# Binder mutations against a DUF4258 domain-containing protein

The target is the DUF4258 domain-containing protein from Acidiferrobacter sp. SPIII_3, and the binder is a 91-residue minibinder.

Target sequence: MDCSEVKFSGHAVQRMFERDIPKAAIMAIINNGEIIQHYPSGVSVLILGFAGNRPLHVVVARLPEGGTCLVVTTYVPDPQIWSDDYRSRRTP

Starting binder sequence: SSRKEEERKALKQIKPLVKRLMRAKDDEARQEIIKEIMKIIEKQKDSDPWQDLADALEDVGDGEKEGVVALLAMVEAWMGAAEEEEEEEEQ

All structures and outcomes here were computed, not measured: each ranking reflects how favorably a structure prediction model judged that variant's interface.

## D52H, K65R and E84D

The first design carried D52H in helix 3, K65R in the following loop and E84D in helix 4. It ranked worse than the starting design, which remained the best design so far. In the starting design, binder Asp52 lay against target His11 and formed a salt bridge with target Arg15, while binder Glu84 rested on target Arg89. Lys65 had no steady partner. The model did not place the variant with confidence, so its new contacts cannot be read. Losing the negative charge opposite Arg15 may have contributed, but the three mutations were not separated.

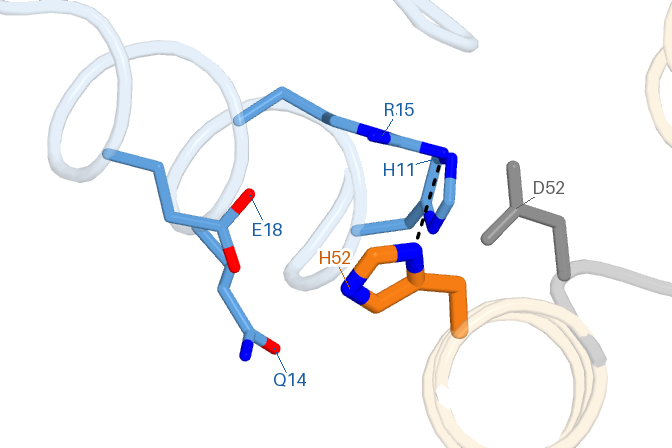
Close-up of D52H near target His11, Gln14, Arg15 and Glu18, with the old side chain in gray, the new one in orange and the target's residues in blue. The close-ups each come from a single predicted structure, whose polar contacts are dashed; the description keeps to bonds found in a majority of the models.

## K4L and A77H

K4L in helix 1 was combined with A77H in helix 4. The predicted effect was positive, and this became the best design so far. Position 4 had no steady target contact before or after. At position 77, the original alanine touched only target Tyr39, whereas His77 reached Tyr39, Leu46, Val59 and Tyr75 and hydrogen-bonded to both tyrosines. The binder backbone at 77 kept its hydrogen bond to target Arg89. An aromatic, polar side chain probably suits this tyrosine-lined patch better than a small methyl group, though K4L was not tested apart.

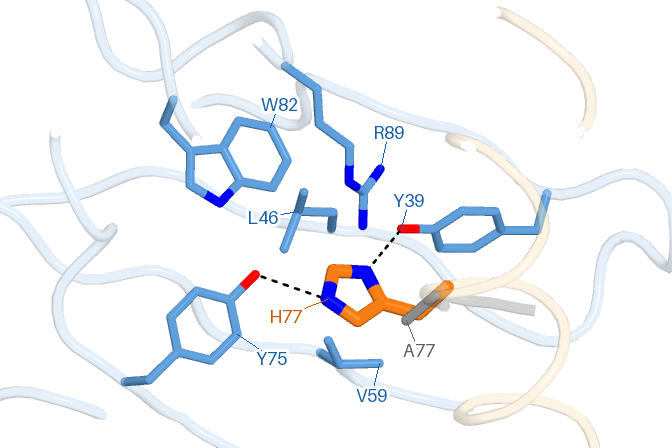
Close-up of A77H with target Tyr39, Leu46, Val59, Tyr75, Trp82 and Arg89.

## D46P, A56H and D59E

This design joined D46P, in the loop before helix 3, to A56H and D59E within that helix. It ranked better and was carried forward. Pro46, like Asp46, made no steady contact. Ala56 had also been idle, but His56 lay against target His11 and Val72, and its side chain hydrogen-bonded to the backbone of Val72. Asp59 had no steady partner either, while the side chain of Glu59 hydrogen-bonded to the backbone of target His11. Binder Met74 additionally came to rest on target Thr73. The longer side chains at 56 and 59 likely helped by reaching polar backbone groups, but their shares cannot be divided.

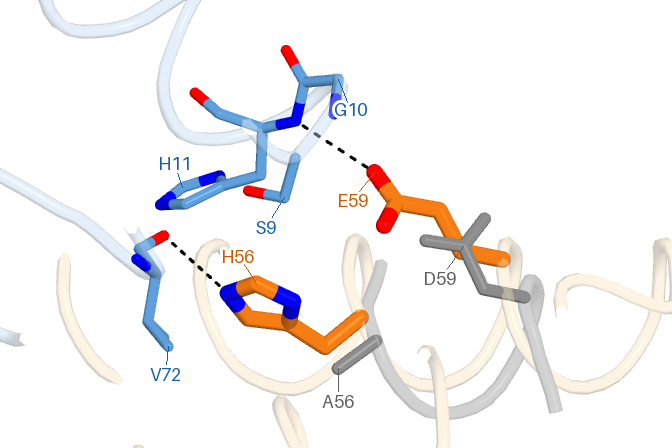
Close-up of A56H and D59E with target Ser9, Gly10, His11 and Val72.

## W50M and V69I

W50M in helix 3 was paired with V69I at the start of helix 4. The pair was predicted to be advantageous and gave a new best design so far. Neither Trp50 nor Met50 had a steady target contact. Val69 had covered target Leu63, and Ile69 covered both Leu63 and the neighboring Pro64. The slightly larger hydrophobic side chain plausibly filled this greasy spot better, although a contribution from W50M remains possible.

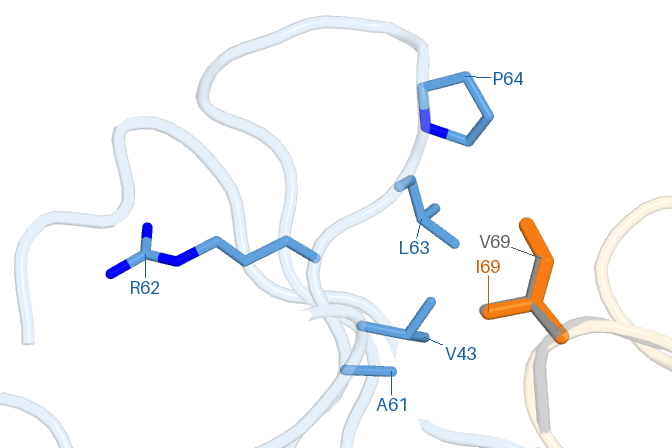
Close-up of V69I with target Val43, Ala61, Arg62, Leu63 and Pro64.

## D52T, K65R and H77N

Here D52T in helix 3, K65R in the loop and H77N in helix 4 were made together. Predicted binding was far weaker, and the design was dropped. Thr52 still touched target His11 but lost both the hydrogen bond to it and the salt bridge with Arg15. Arg65 gave up the salt bridge that Lys65 had made with target Glu65 and lay on Pro64 instead. Asn77 kept its hydrogen bonds to Tyr39 and Tyr75 but lost contact surface on Leu46 and Tyr75. Elsewhere, binder Asp48 lost its salt bridge with target Arg19, and Asp55 let go of His11. The loss of charge pairing is a likely factor, shared among mutations that cannot be told apart.

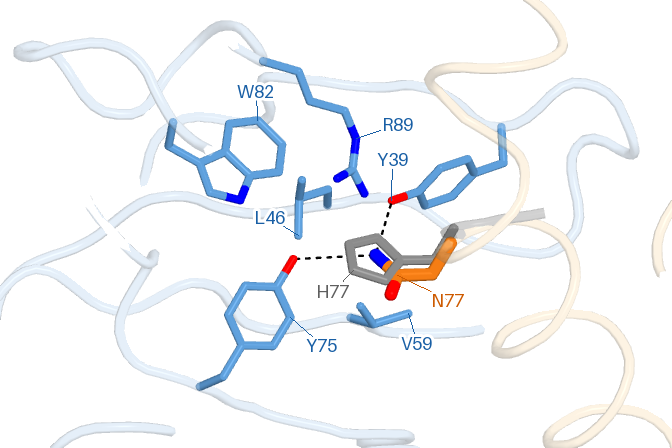
Close-up of H77N with target Tyr39, Leu46, Val59, Tyr75, Trp82 and Arg89.

## E59Y and H77A

E59Y in helix 3 was combined with H77A in helix 4. The design ranked far worse, leaving the best design so far unchanged. Before the change, the side chain of Glu59 hydrogen-bonded to the backbone of target Gly10 and His11, and His77 sat among Tyr39, Leu46, Val59 and Tyr75. The model gave no trustworthy placement for the variant, so what replaced those contacts is unknown. Tyrosine lacks glutamate's charge and alanine lacks histidine's ring, and either loss could have hurt.

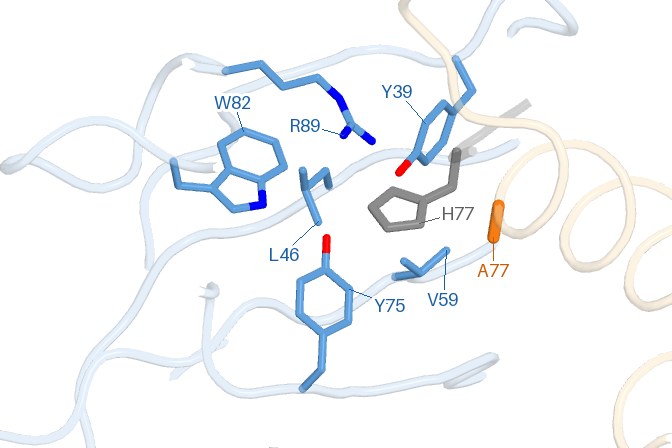
Close-up of H77A with target Tyr39, Leu46, Val59, Tyr75, Trp82 and Arg89.

## E66Y

E66Y, in the loop between helices 3 and 4, was the only mutation in this design. It ranked better and was kept. Glu66 had paired with the positive charge of target Lys7 and touched Leu63. Tyr66 gave up that salt bridge but spread over Lys7, Leu63, Pro64 and Glu65, with a hydrogen bond to Glu65. Binder Glu76 also gained contact with target Pro40. Because the mutation stood alone, the predicted gain belongs to it; the broad aromatic surface apparently outweighed the lost charge pair.

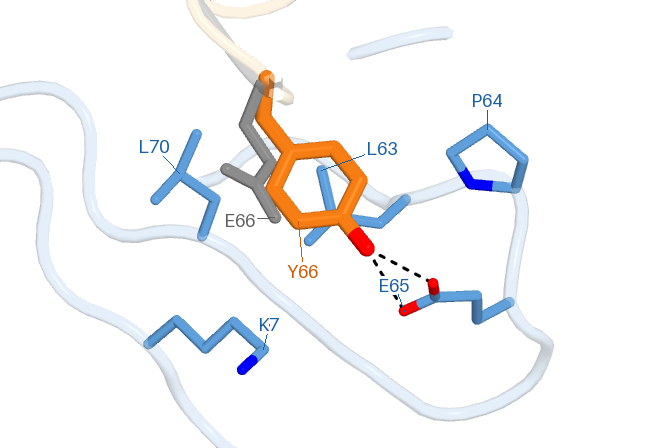
Close-up of E66Y with target Lys7, Leu63, Pro64, Glu65 and Leu70.

## D48N, L72W and H77K

D48N in helix 3 was made with L72W and H77K, both in helix 4. The combination was predicted to be tolerated, ranking about level, and it was not carried forward. Asn48 lost the salt bridge that Asp48 had formed with target Arg19. Trp72 made fuller contact with target Ser41 and Val43 than Leu72 had, and hydrogen-bonded to Ser41. Lys77 still lay along Tyr39, Val59 and Tyr75 and added Thr73, but lost histidine's hydrogen bonds to the tyrosines. Binder Asp55 gained a salt bridge with Arg15, while Asp52 lost its hydrogen bond to His11. Gains and losses may simply have offset each other.

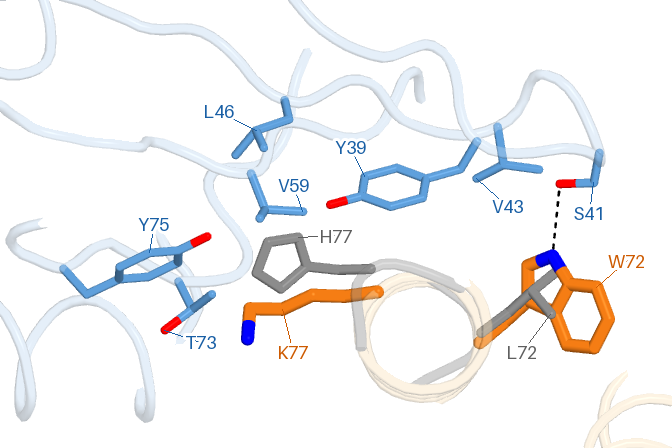
Close-up of H77K and L72W with target Tyr39, Ser41, Val43, Leu46, Val59, Thr73 and Tyr75.

## D48E and E84Q

D48E in helix 3 was joined by E84Q in helix 4. This design ranked better and became the best design so far. Glu48 kept the salt bridge with target Arg19 that Asp48 had made. Gln84 left Pro40 and had only slight contact with Arg89. Elsewhere, the side chain of Glu59 regained a hydrogen bond to the backbone of Gly10 and binder Ala81 settled on Arg89, while Asp52 lost its hydrogen bond to His11 and Glu76 its contact with Pro40. These mixed changes do not clearly explain the gain; what can be said is that the acid at 48 was preserved.

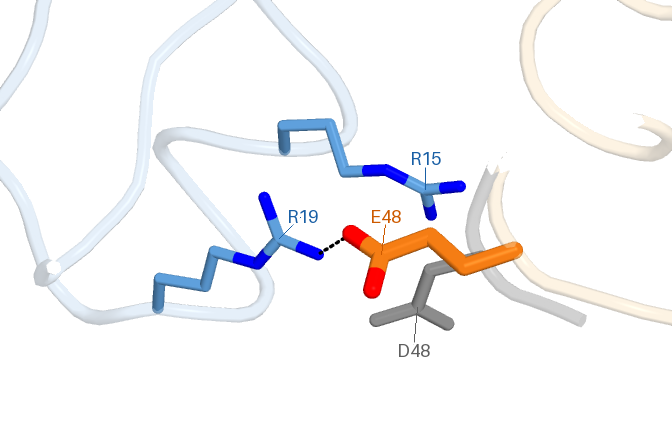
Close-up of D48E with target Arg15 and Arg19.

## Q51E, G80T and A81Q

Q51E in helix 3 was tested with G80T and A81Q in helix 4. The ranking was essentially unchanged, and the design was not adopted. Glu51 formed a salt bridge with target Arg15, which Gln51 had only grazed. Thr80 rested on Gln37 and Tyr39, where Gly80 had made only faint contact with Arg89. Gln81 lay on Trp82 and hydrogen-bonded to Arg89. Against these gains, the binder backbone at His77 lost its hydrogen bond to Arg89. Added contacts did not yield a better prediction, and the listed interactions do not fully show why.

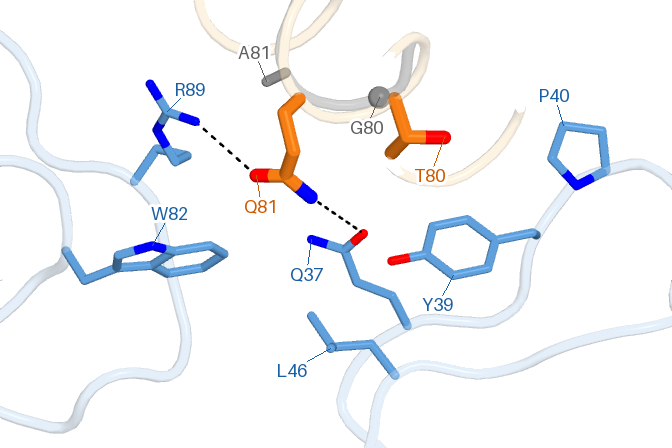
Close-up of A81Q and G80T with target Gln37, Tyr39, Pro40, Leu46, Trp82 and Arg89.

## K15V, A70G and G80T

This design combined K15V in helix 1 with A70G and G80T in helix 4. It was expected to help, ranking better, and was carried forward. Lys15 had only brushed target Pro40, and Val15 had no steady contact. Gly70 kept a light touch on Leu70 and Val72, less than Ala70 had made with Val72. Thr80 rested on Tyr39, and binder Glu76 regained Pro40. His77 lost its hydrogen bond to Tyr75 and its backbone bond to Arg89, and Ala81 moved off Arg89. The side chain that threonine adds against Tyr39 may have helped, but G80T had also appeared in a design with no gain, so the credit stays open.

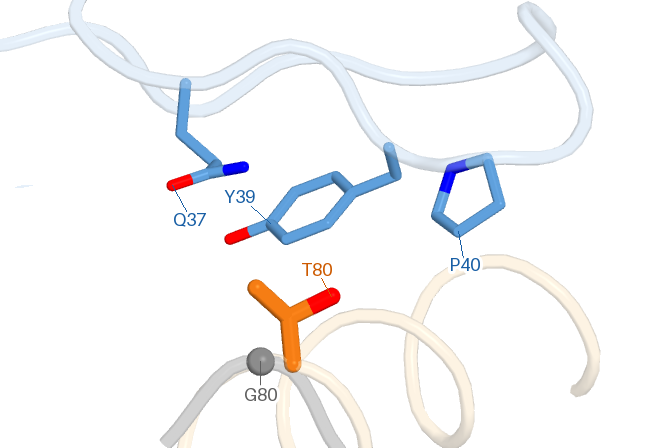
Close-up of G80T with target Gln37, Tyr39 and Pro40.

## D55Y and W78D

D55Y in helix 3 was paired with W78D in helix 4. The predicted effect was strongly negative, and the design was set aside. Asp55 had contacted and hydrogen-bonded to target His11 and formed a salt bridge with Arg15. Tyr55 instead lay on His11 and Gln14, without either polar interaction. Trp78 had only a marginal contact with Arg89, which Asp78 lost. Binder Glu48 picked up a salt bridge with Arg15, yet the ranking still fell. Replacing an acid with an uncharged ring beside Arg15 was probably costly, though W78D may have added to the damage.

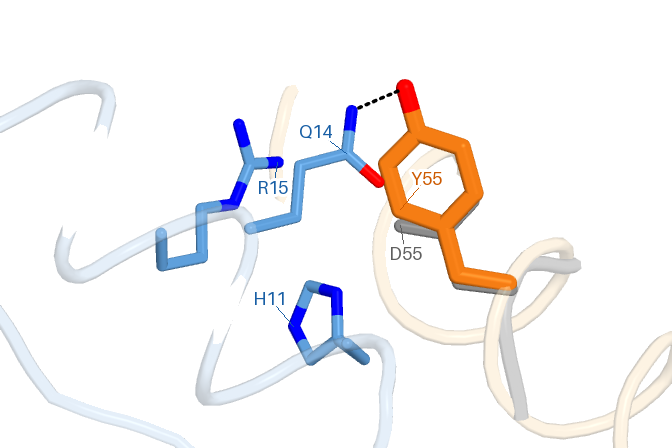
Close-up of D55Y with target His11, Gln14 and Arg15.

## E59Q, I69V and Q84S

E59Q in helix 3, I69V at the start of helix 4 and Q84S farther along that helix were combined. The design ranked worse and was not kept. Gln59 still touched target Gly10 but lost the side-chain hydrogen bonds to the backbone of Gly10 and His11. Val69 covered Leu63 but no longer Pro64. Ser84 lost glutamine's hydrogen bond to Gln37 and most of its contact with Arg89, and binder Tyr66 came away from Lys7. All three replacements weakened local contacts, two of them with smaller side chains, which is a reasonable if undivided explanation.

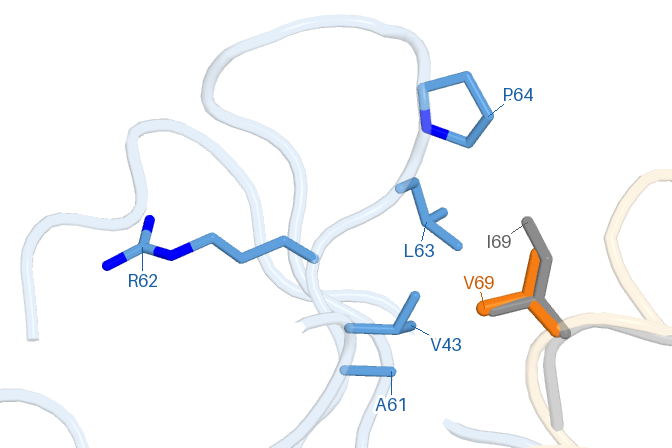
Close-up of I69V with target Val43, Ala61, Arg62, Leu63 and Pro64.

## E48D and E59Q

Two helix 3 mutations, E48D and E59Q, were made together. Predicted binding was far weaker, and the best design so far stood. Asp48 lost the salt bridge between Glu48 and target Arg19, although aspartate had made that pairing in earlier designs. Gln59 kept its hydrogen bond to the backbone of Gly10 but not the one to His11. The shorter acid and the missing charge may each have mattered, yet such modest contact changes do not fully account for so large a drop.

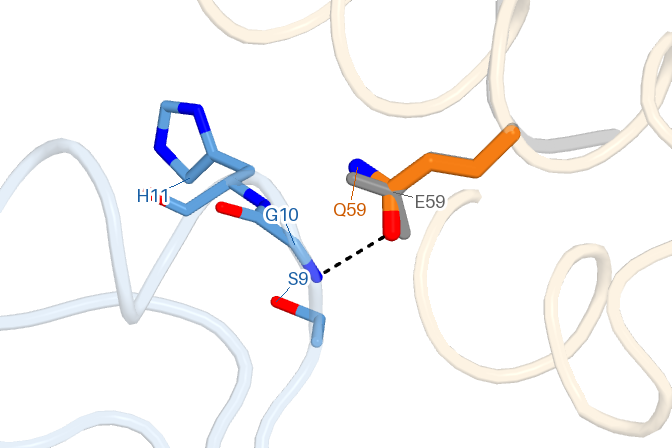
Close-up of E59Q with target Ser9, Gly10 and His11.

## D52L and E88P

D52L in helix 3 was combined with E88P near the end of helix 4. The pair was predicted to be highly damaging and was rejected. Leu52 rested on target Arg15 but lost the salt bridge and the contact with His11. Pro88 lost Glu88's light contacts with the target's tail, Arg89 to Pro92. The whole binder also shifted: Glu48 exchanged Arg19 for Arg15 and came near the like charge of target Asp78, Asp55 lost its salt bridge with Arg15, and His77 left Tyr75. A hydrophobic side chain is a poor substitute for an acid facing arginine, which may explain part of the loss.

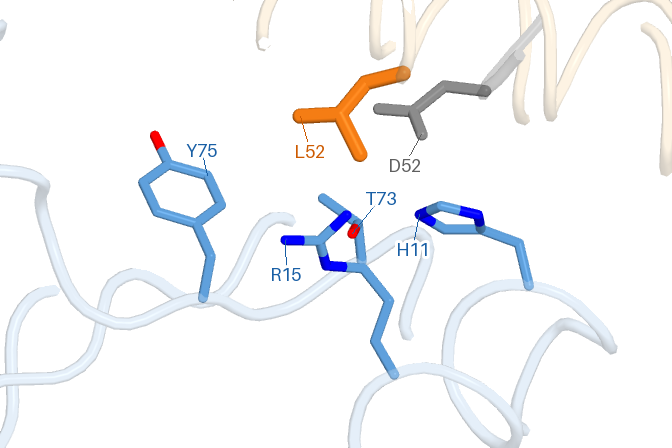
Close-up of D52L with target His11, Arg15, Thr73 and Tyr75.

## D55N and E59R

D55N and E59R both fell in helix 3. This design ranked worse and was not carried forward. Asn55 kept its contact and hydrogen bond with target His11 but lost the salt bridge with Arg15. Arg59 still touched Gly10, without glutamate's hydrogen bonds to the backbone of Gly10 and His11; binder Glu64 formed one to Gly10 instead. Removing negative charge at both positions likely hurt, in proportions that remain unknown.

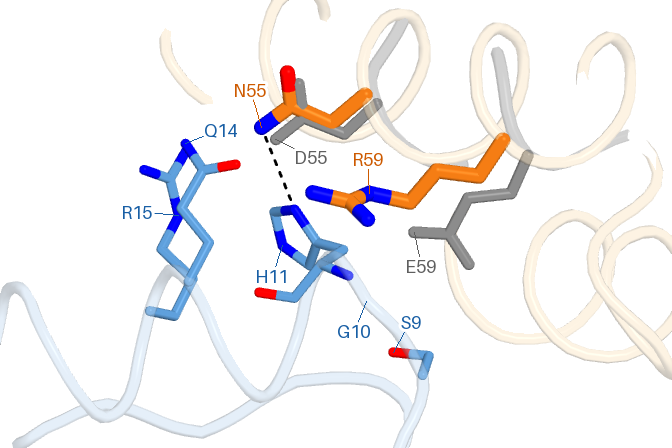
Close-up of D55N and E59R with target Ser9, Gly10, His11, Gln14 and Arg15.

## H56S, K65Y and Y66T

H56S in helix 3 was made with K65Y and Y66T in the loop that follows. The design ranked worse than the best design so far, which was retained. Ser56 lost every steady contact His56 had made, including the hydrogen bond to the backbone of target Val72. Tyr65 lay on Pro64 but gave up the salt bridge between Lys65 and Glu65. Thr66 touched Leu63 and Leu70, losing Lys7 and Glu65. Smaller side chains at 56 and 66 probably left the surface less well covered, with K65Y a possible contributor.

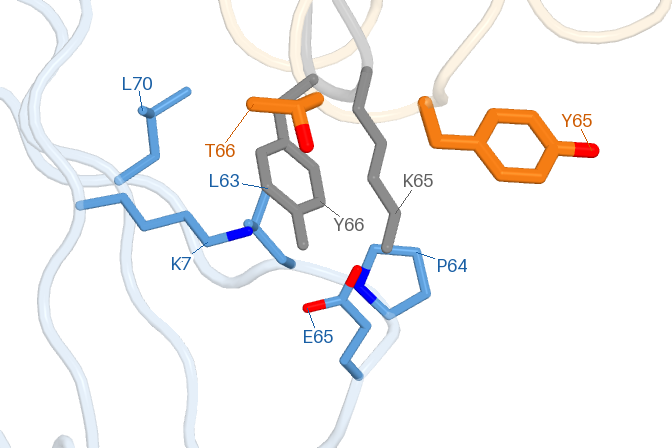
Close-up of Y66T and K65Y with target Lys7, Leu63, Pro64, Glu65 and Leu70.

## Final design

The design that gained K15V, A70G and G80T remained the best overall, and it ranked far better than the starting design.

Final binder sequence: SSRLEEERKALKQIVPLVKRLMRAKDDEARQEIIKEIMKIIEKQKPSEPMQDLADHLEEVGDGEKYGVIGLLAMVEHWMTAAEQEEEEEEQ

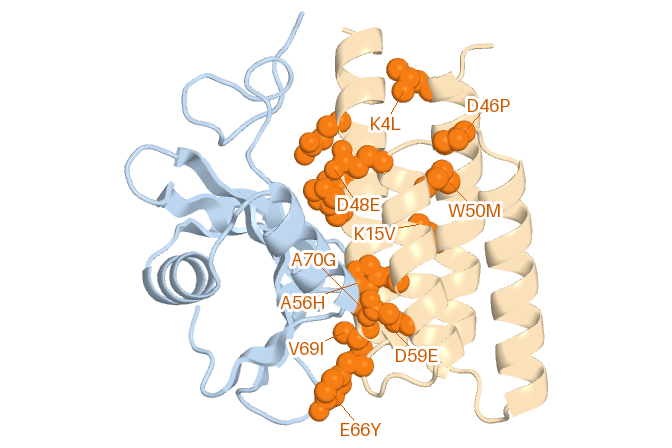
The whole final complex, with the target in pale blue, the binder in pale orange and the side chains that differ from the start as orange spheres.

## What this target wants from a binder

The predictions favor acids on helix 3 facing target His11, Arg15 and Arg19. Asp52 and Asp55 are the clearest cases: every replacement tried, whether neutral, aromatic or hydrophobic, came in a design that ranked worse, though always with other mutations. An acid at 48 can pair with Arg19, but its importance is less certain, since D48N sat in a design that held level. Glu59 is favored for reaching the backbone of Gly10 and His11; tyrosine, glutamine and arginine there all accompanied losses.

Position 56 appears to want a side chain long and polar enough to reach Val72, as histidine does. In the loop, Tyr66 has the firmest support, because E66Y was tested alone; a broad aromatic suits the surface around Lys7, Leu63 and Glu65. Lys65 can pair with Glu65, and arginine or tyrosine there appeared only in designs that ranked worse. At 69, isoleucine is modestly favored over valine for covering Leu63 and Pro64.

On helix 4, His77 suits the patch around Tyr39, Val59 and Tyr75. Asparagine and alanine accompanied large losses, while lysine was tolerated in combination. Threonine at 80 looks acceptable and possibly helpful beside Tyr39, and glutamine at 84 can reach Gln37 and Arg89. Met74 and Glu76 also make contacts but were never varied, so their value is untested.

What the predictions advise against is removing the acids opposite Arg15, placing a positive charge at 59, and shrinking the side chains at 56, 66 and 77. Extra contacts alone are no guarantee of a better ranking.